# Editing a helical minibinder against a protein tyrosine phosphatase

The surface this binder covers is made mostly of loops. They present a tryptophan and a pair of neighboring tyrosines, while nearby helices add a phenylalanine and several charged side chains. The patch belongs to a protein tyrosine phosphatase from Verrucomicrobiota, and the sequence used may be a single domain of the protein. All the structures and binding effects described here were computed, and none was measured.

Target sequence: MHIVFVCWGNICRSPAAEATFRKLLISRGLDDRITCDSAGTIDQHTGNSPDPRMQKAAAARGIQTGGAARKANHDDFADADILLTMDNFNFTELNKLAPNDEGRKKIQRFCEYVSGTVSEVPDPYYGGASGFEKVLDLLDEGCGALLENLRKRLR

Starting binder: QPSEAEREAMREQAMKELKEEFATLQAILAEVQAFLAKVSKSGNSESSRSKARHLQKKLAQVQKSLQETQLKMQLAQQ

In silico complex, binder last:
């Protein structure tokens, strides 16, 4: 089973979601059955490592962000079982990139796995330092709930 | 209790961090302005207008963040 986390630039939210979820998979012994990756809906930051501010905030929680930014492609739609978008703008833009209805059906909203009335993981890139902590809190909750959902489907 | 020397060091570190945050946000402002200019040159499609509206919101957000950081630096100098 393969999951792709998608935000706009692939430098803050989606690499943090990937790293958070991968750490959880390893800790639960599921990293041989479930894999994950991340991508963006634009190519502006292609090749860049994750935002240093996100790296610092994640590292303080024992989460190692990595990889290089890239735009989602048709292979992502073919290979993934689920593509999880961080906000409404990401959802709309990823639907435009989908090659067909089969690929489009794989697109979900990350906040379906977050409790309460939270509908979006906010974009921390354009704000001050506190935004990265709020993102990481949401990713921790959502990745936990996502994994519990996926475990039930592996039986 | 922290000494006066320790309090001065903490103030200097706080100011250094605020200056770094301000410089980062200034670079992001320039990036947003450049990206908005690029999108404006791509024509007037619904896709281009949607990206432009999104970038205008981000421009406002980074401008507000710069103002807040500048205020924090001014207060830290007192």
């Amino acid at each position: 089973m393969h999951i792709v986390f998608v935000c706009w630039g692939n430098i803050c939210r989606s690499p943090a979601a990937e790293a958070t979820f991968r750490k959880l998979l390893i800790s639960r012994g599921l990293d041989d059955r479930i894999t994950c990756d991340s991508a963006g809906t634009i190519d502006q930051h292609t090749g860049n490592s994750p935002d240093p501010r996100m790296q610092k905030a994640a590292a303080a929680r024992g989460i190692q962000t990595g990889g290089a930014a890239r735009k989602a492609n048709h292979d992502d739609f073919a290979d993934a079982d689920i593509l999880l978008t961080m906000d409404n703008f990401n959802f709309t833009e990823l639907n435009k990139l989908a090659p067909n209805d089969e690929g489009r059906k794989k697109i979900q909203r990350f906040c379906e796995y977050v409790s309460g009335t939270v509908s979006e993981v906010p974009d921390p890139y354009y704000g001050g330092a506190s935004g990265f902590e709020k993102v990481l809190d949401l990713l921790d909750e959502g990745c936990g709930a996502l994994l519990e959902n996926l475990r039930k489907r592996l039986r | 209790q922290p000494s006066e020397a320790e309090r001065e060091a903490m103030r200097e570190q706080a100011m250094k961090e605020l200056k770094e945050e301000f410089a980062t946000l200034q670079a992001i402002l320039a990036e947003v302005q450049a990206f908005l200019a690029k999108v404006s040159k791509s024509g007037n499609s619904e896709s281009s207008r949607s990206k432009a509206r999104h970038l205008q919101k981000k421009l406002a957000q980074v401008q507000k963040s710069l103002q807040e950081t500048q205020l924090k630096m001014q207060l830290a100098q007192q």

The 78-residue binder laid two helices across this patch. On the first, T24 lay against the target's R53, and I28 against its tyrosines Y125 and Y126. The binder's E31 touched Y125 and hydrogen-bonded to it, V32 leaned on Y126, and F35 met the target's W8, I42 and Q44.

On the second helix, H54, L55 and K58 gathered around the target's W8. H54 also reached the target's F89, while K58 touched Y126 and formed a salt bridge with the target's D123. Farther along, the binder's Q61 rested on Y126, and S65 hydrogen-bonded to that tyrosine's backbone and touched the target's G127.

A script chose the edits, and each trial was built on the running best and compared with it. Edited positions always belong to the binder.

Trial 1. S47->D/L71->R was predicted to improve binding. On the second helix, serine 47 had only grazed the target's K96, and the aspartate formed a salt bridge with it, though this also put a negative charge near the target's E93. Position 71 had no lasting contact as either leucine or arginine. The new charge pair is the likelier source of the gain, but the edits were not tested apart. Both were carried forward.

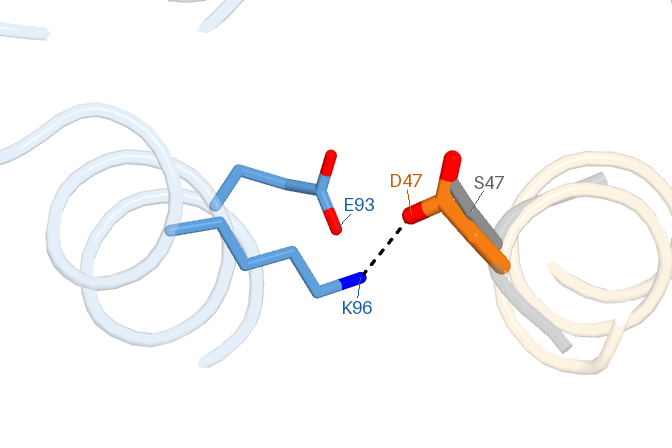
S47->D beside the target's E93 and K96, with the old side chain in gray, the new one in orange and target residues in blue. These views use one predicted model apiece and draw its polar contacts as dashes; some don't hold up in repeat predictions, and the text doesn't count them.

Trial 2. L25->E/V62->L came out behind in the prediction. Leucine 25, on the first helix, had brushed the target's R53, Y126 and G127, and the glutamate held on to none of them. On the second helix, the longer leucine at 62 pressed against Y126 more fully than valine had. The binder's E31 picked up a hydrogen bond to the target's H45, but S65 lost its bond to the backbone of Y126. Extra bulk by the tyrosine may have disturbed that bond, or a charge may have suited position 25 poorly. Neither edit was kept.

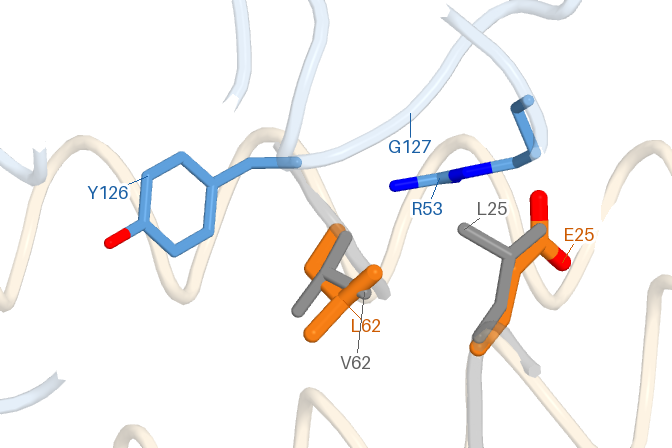
L25->E/V62->L, shown with the target's R53, Y126 and G127.

Trial 3. V32->S was favored by the calculation. This first-helix valine had rested on the target's Y126, and the smaller, polar serine hardly reached it. Meanwhile the binder's V62 settled against Y126, and E31 stopped lying against Y125 while keeping its hydrogen bond. Giving up a hydrophobic contact is not an obvious route to a gain, so one tentative reading is that the smaller residue let the tyrosine fit better against the second helix. The serine joined the running best.

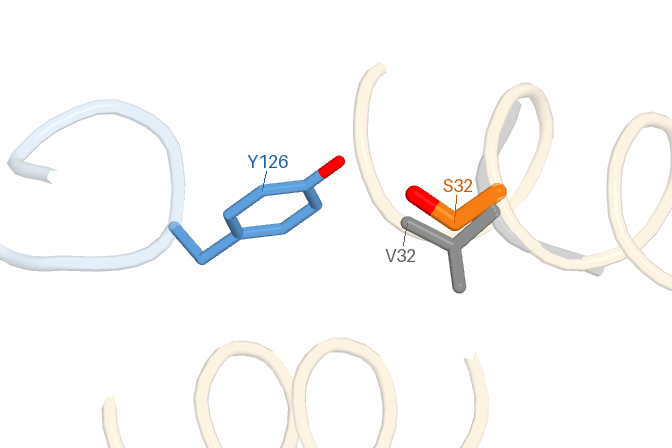
V32->S next to the target's Y126.

Trial 4. E31->H/H54->Y was expected to be a much weaker binder. Glutamate 31 had hydrogen-bonded to the target's Y125, whereas histidine only skimmed Q44, H45 and Y125. Tyrosine at 54 still lay against the target's W8 and F89, as histidine had, but the binder's K58 lost both its close contact and its salt bridge with D123. The larger ring, one helical turn from K58, may have crowded that corner. With polar links gone from both helices, the loss cannot be assigned to either edit alone, and both were dropped.

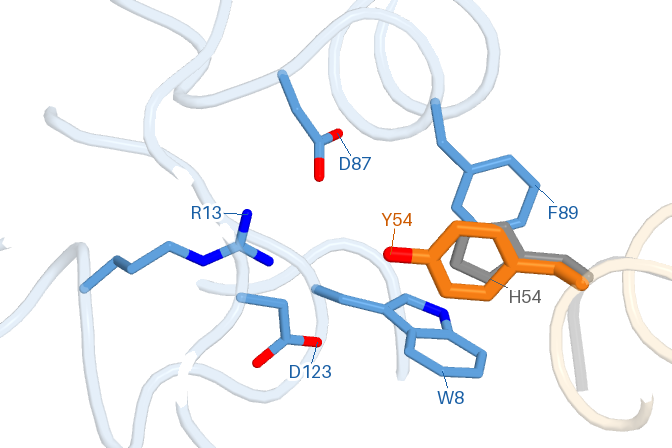
H54->Y among the target's W8, R13, D87, F89 and D123.

Trial 5. K51->L/L55->I gave a better predicted binder. Lysine 51, on the second helix, had formed a salt bridge with the target's E93, and leucine gave that up to lie against W8. Isoleucine at 55 kept the W8 contact that leucine had made there. The binder's K58 also came back against W8, easing away from D123 without breaking the salt bridge. D47 no longer sat near the like charge of E93, and S65 lost touch with G127. A tryptophan offers a broad nonpolar face, and covering it more completely was plausibly worth more than an exposed salt bridge. The edits were carried forward as a pair.

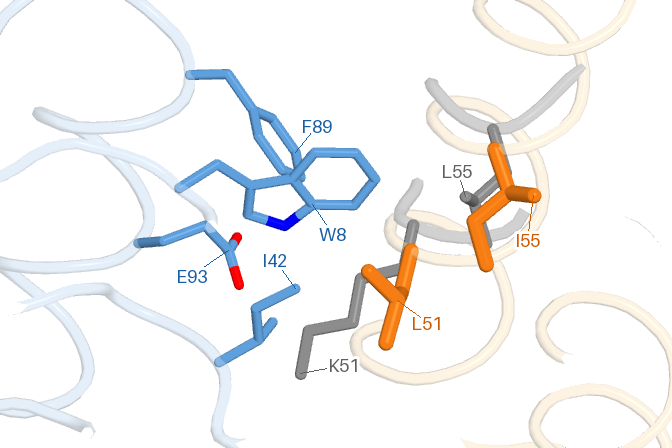
K51->L/L55->I with the target's W8, I42, F89 and E93.

Trial 6. T69->S left predicted binding about the same. Position 69 lies toward the end of the second helix, and neither threonine nor serine engaged the target, so the missing methyl group had no partner to lose. The edit was not kept.

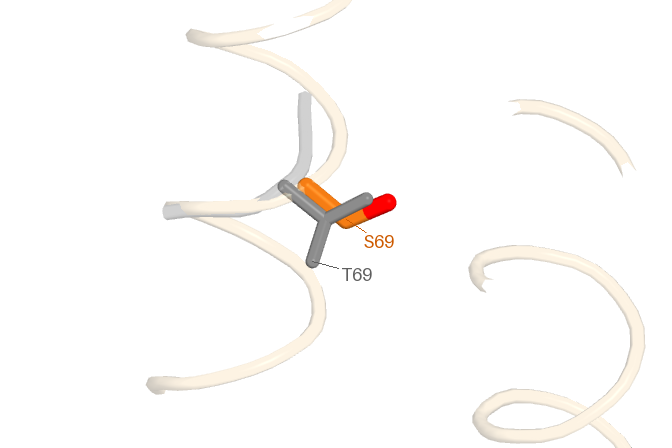
T69->S, with no target residue near enough to draw.

Trial 7. Q70->L came out level with the running best. Leucine added a nonpolar side chain to the second helix, but like the glutamine it found no lasting partner on the target. Hydrophobic surface generally helps an interface only when something is there to bury it. Glutamine stayed.

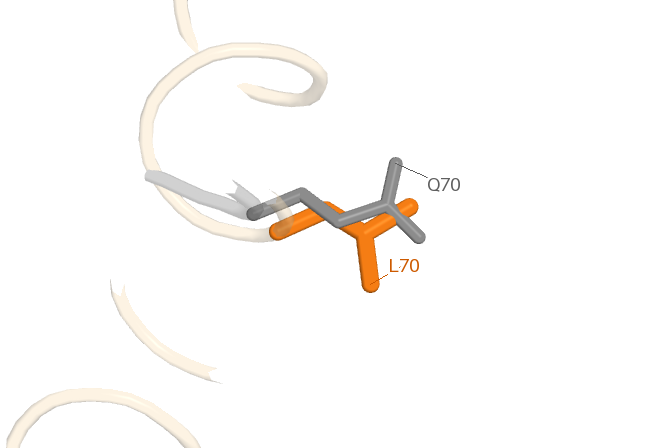
Q70->L, without any target residue in range.

Trial 8. Q63->R was neither favored nor disfavored by the calculation. Although its neighbors 61 and 62 both met the target's Y126, position 63 stayed clear of the target as glutamine and as arginine. Adjacent residues on a helix point in quite different directions. The edit was set aside.

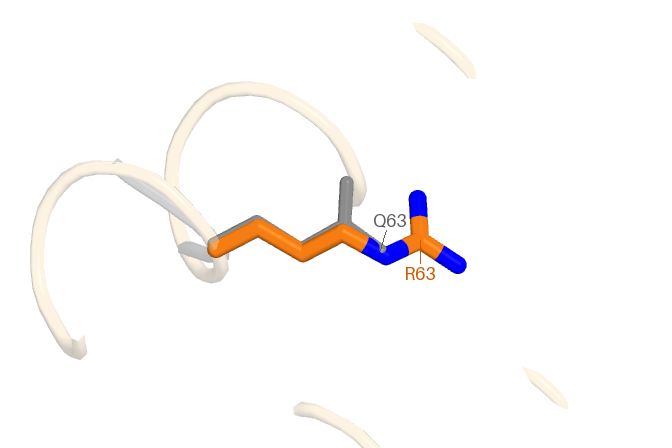
Q63->R, where the target is too distant to be drawn.

Trial 9. R53->A/K64->Q made little difference to predicted binding. The binder's R53, distinct from the target residue of the same name, sits on the second helix along with K64. Neither had a persistent contact before or after, which probably explains why shedding their positive charges mattered so little. The running best was unchanged.

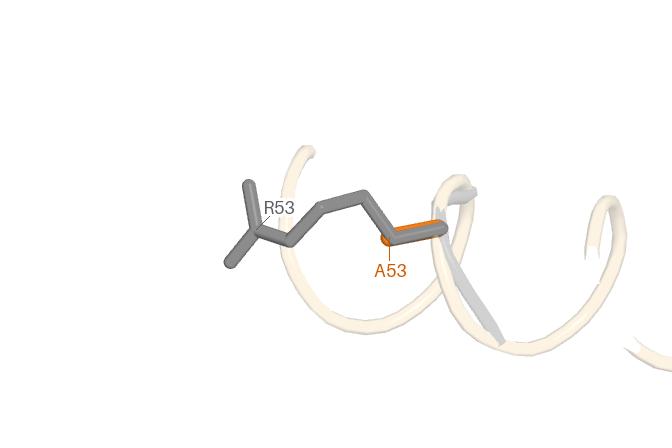
The binder's R53->A edit, with no target residue close by.

Trial 10. E4->P was expected to bind about as well as the running best. Proline usually disrupts the middle of a helix but is tolerated near its beginning, which is where this one fell. Neither residue engaged the target, and the glutamate was retained.

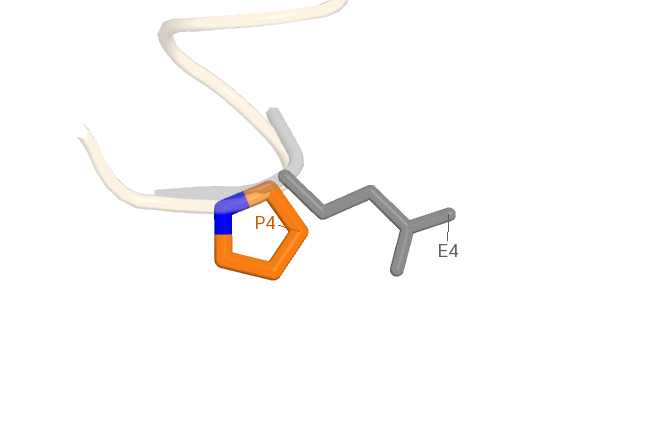
E4->P, with no target residue within drawing range.

Trial 11. E31->V/L51->H was predicted to impair binding. Valine cannot hydrogen-bond through its side chain, and position 31 lost its link to the target's Y125 without finding another. Histidine at 51 gained a hydrogen bond to the target's E93 but gave up leucine's contact with W8. As in trial 5, the design with leucine against W8 did better than the one with a polar residue bound to E93, although a second edit blurred the comparison each time. Both edits were discarded.

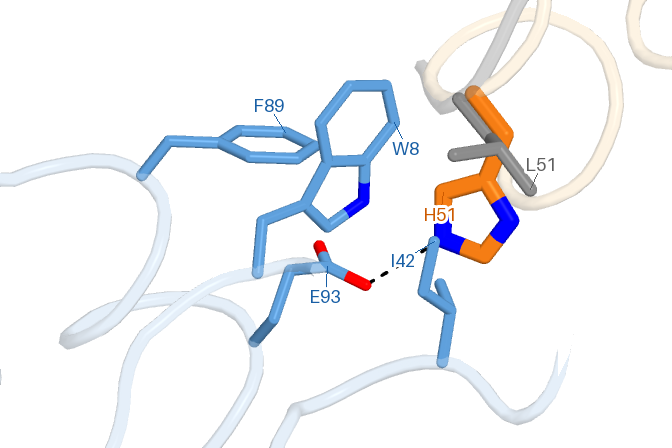
L51->H with the target's W8, I42, F89 and E93.

Trial 12. D47->L/I55->Q came out far behind in the prediction. Aspartate 47 had lain against the target's K96 and paired with its charge, while leucine merely brushed E93. Isoleucine 55 had been seated on the target's W8, and glutamine made only glancing contact with W8 and Y126. The binder's E31 moved back against Y125, which evidently did not compensate. A nonpolar residue had replaced a charge partner and a polar one had replaced a ring contact, so either mismatch could have contributed. Neither edit went forward.

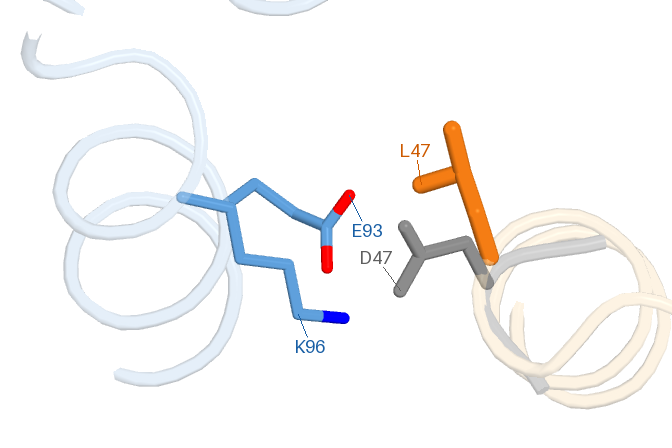
D47->L beside the target's E93 and K96.

Trial 13. E21->I/S50->A was strongly disfavored by the calculation. In the running best, E21 on the first helix hydrogen-bonded to the backbone of the target's A129, and S50 on the second lightly touched F89, E93 and K96. The variant could not be placed on the target reliably, so its contacts are unknown. Both edits removed hydrogen-bonding groups. Losing the A129 bond is a reasonable suspect, but the serine may have mattered too, and both original residues stayed.

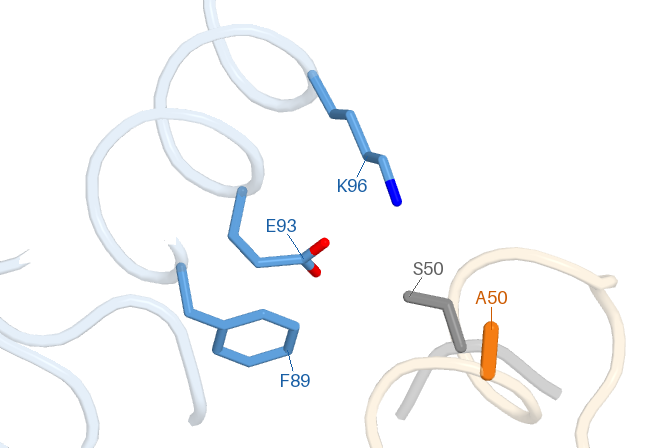
S50->A laid onto the earlier design's pose, with the target's F89, E93 and K96.

Trial 14. With T69->S/Q74->R, predicted binding was essentially unchanged. Both positions, late in the second helix, remained off the interface. The binder's S65 recovered its contact with the target's G127, to no evident effect. This agreed with the result for T69->S alone, and the pair was not adopted.

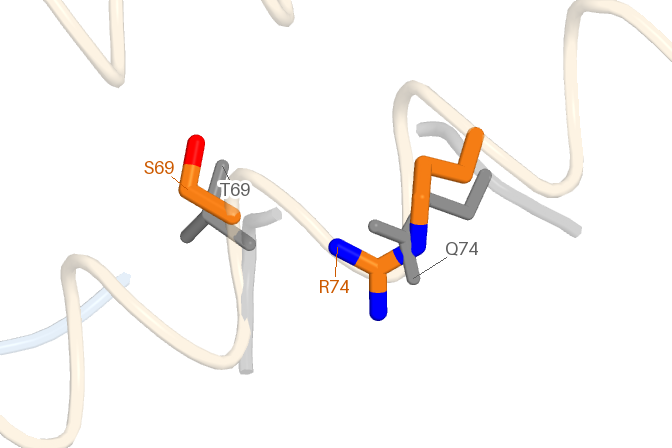
T69->S/Q74->R, with no target residue close enough to show.

Trial 15. L29->K was neither a better nor a poorer predicted binder. Position 29 directly follows I28, which lay against the target's tyrosines, yet neither leucine nor lysine made lasting contact there. Even a swap from nonpolar to charged went unnoticed one step off the binding face. Leucine was kept.

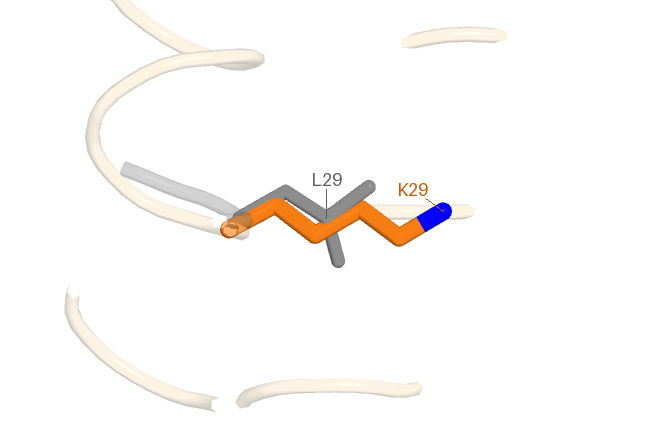
L29->K, drawn without target residues because none is near.

Trial 16. Q67->R/Q70->L came out about even in the prediction. These second-helix glutamines had no regular partner on the target, and neither the added charge nor the added nonpolar group found one. The result echoed trial 7, and the running best stood.

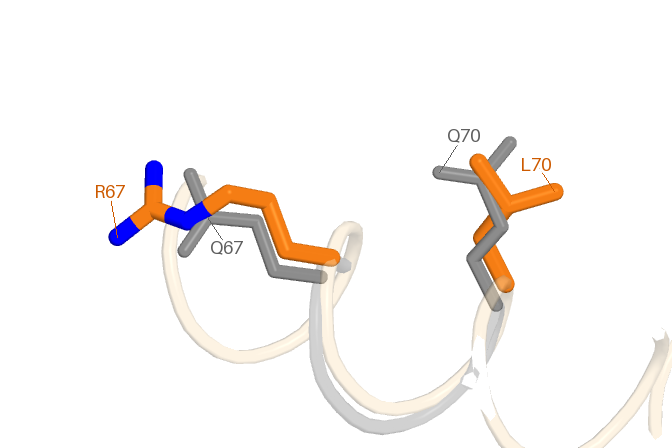
Q67->R/Q70->L, with the target out of drawing range.

Trial 17. A34->G/S42->A was predicted to leave binding much as it was. Both positions are on the first helix, and neither engaged the target before or after. Glycine tends to loosen a helix and alanine to steady it, but any such effects did not show in the outcome. The edits were left behind.

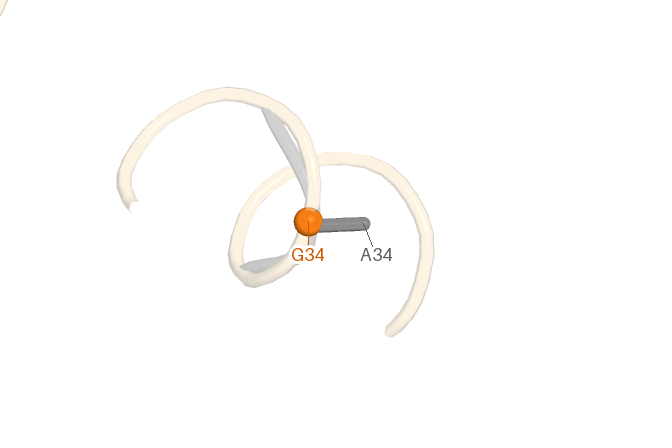
A34->G, with no nearby target residue to display.

Trial 18. I28->L/Q61->R gave a far poorer predicted binder. Isoleucine 28 had lain against the target's Y125 and Y126, and glutamine 61 had met Y126 from the other helix. No trustworthy binding arrangement emerged for the variant, so there were no new contacts to compare. Leucine branches differently from isoleucine, and arginine is longer than glutamine and charged. Either change might have spoiled a close fit around the tyrosines, and both were rejected.

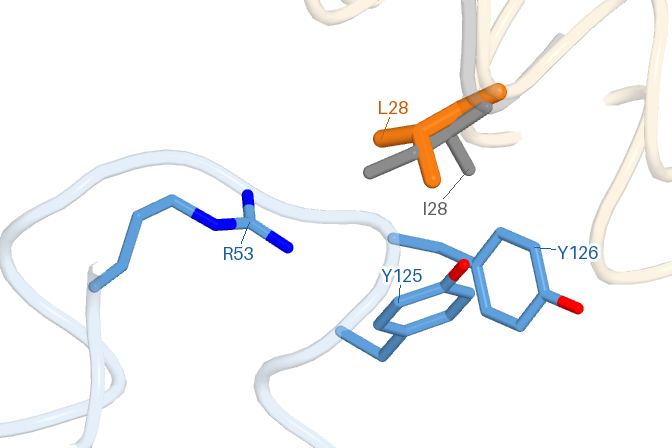
I28->L with the target's R53, Y125 and Y126.

Trial 19. E8->A had no appreciable effect on predicted binding. This position lies early in the first helix and stayed out of contact with the target whether it held a charge or just a methyl group. The edit was not carried forward.

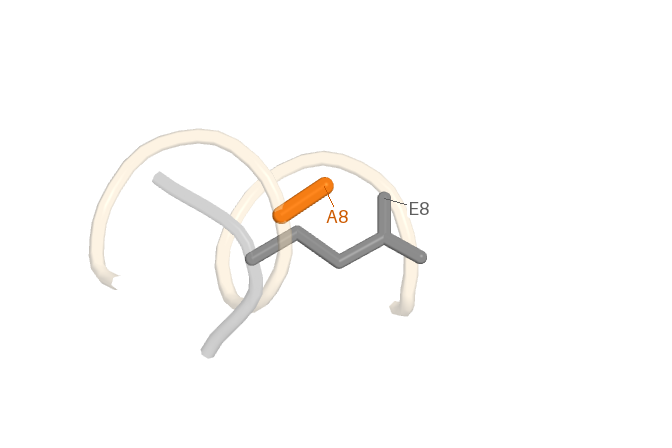
E8->A, with no target residue close enough to include.

The best design overall was the one made in trial 5, carrying V32->S/S47->D/K51->L/L55->I/L71->R. It came out far ahead of the starting binder in the prediction, and its interface was modelled with confidence.

Final binder: QPSEAEREAMREQAMKELKEEFATLQAILAESQAFLAKVSKSGNSEDSRSLARHIQKKLAQVQKSLQETQRKMQLAQQ

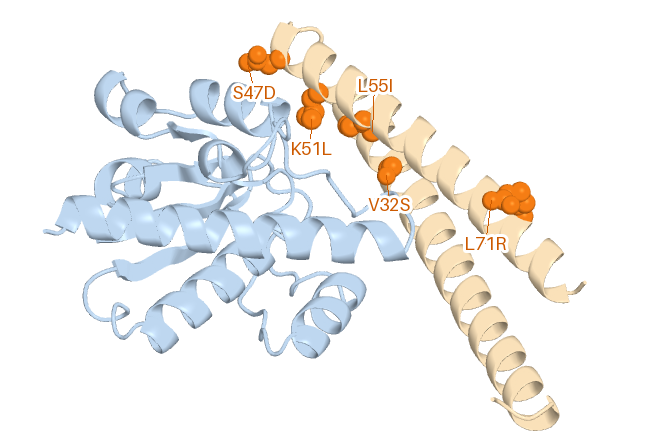
The whole final complex, with the target in pale blue, the binder in pale orange and the side chains that differ from the start as orange spheres.

On this target, the predictions favor a close fit around the aromatic residues. The target's W8 was surrounded by the binder's F35, L51, H54, I55 and K58, with nonpolar side chains apparently preferred at 51 and 55. The tyrosines were held by I28, which met both, and by K58, Q61 and V62 against Y126, with T24 resting on the target's R53 nearby. At position 32, a small serine did better than valine, the only gain traceable to a single edit.

Around that core, the predictions favor polar side chains with specific partners: the binder's D47 with the target's K96, K58 with D123, E31 with Y125, E21 with the backbone of A129, and S65 with the backbone of Y126.

They argue against removing those links, putting polar residues at 51 or 55, or reshaping the close-fitting residues at 28, 54, 61 and 62. Each warning comes from paired edits, so the blame for any one position remains uncertain. Edits confined to positions off the interface left predicted binding about where it was.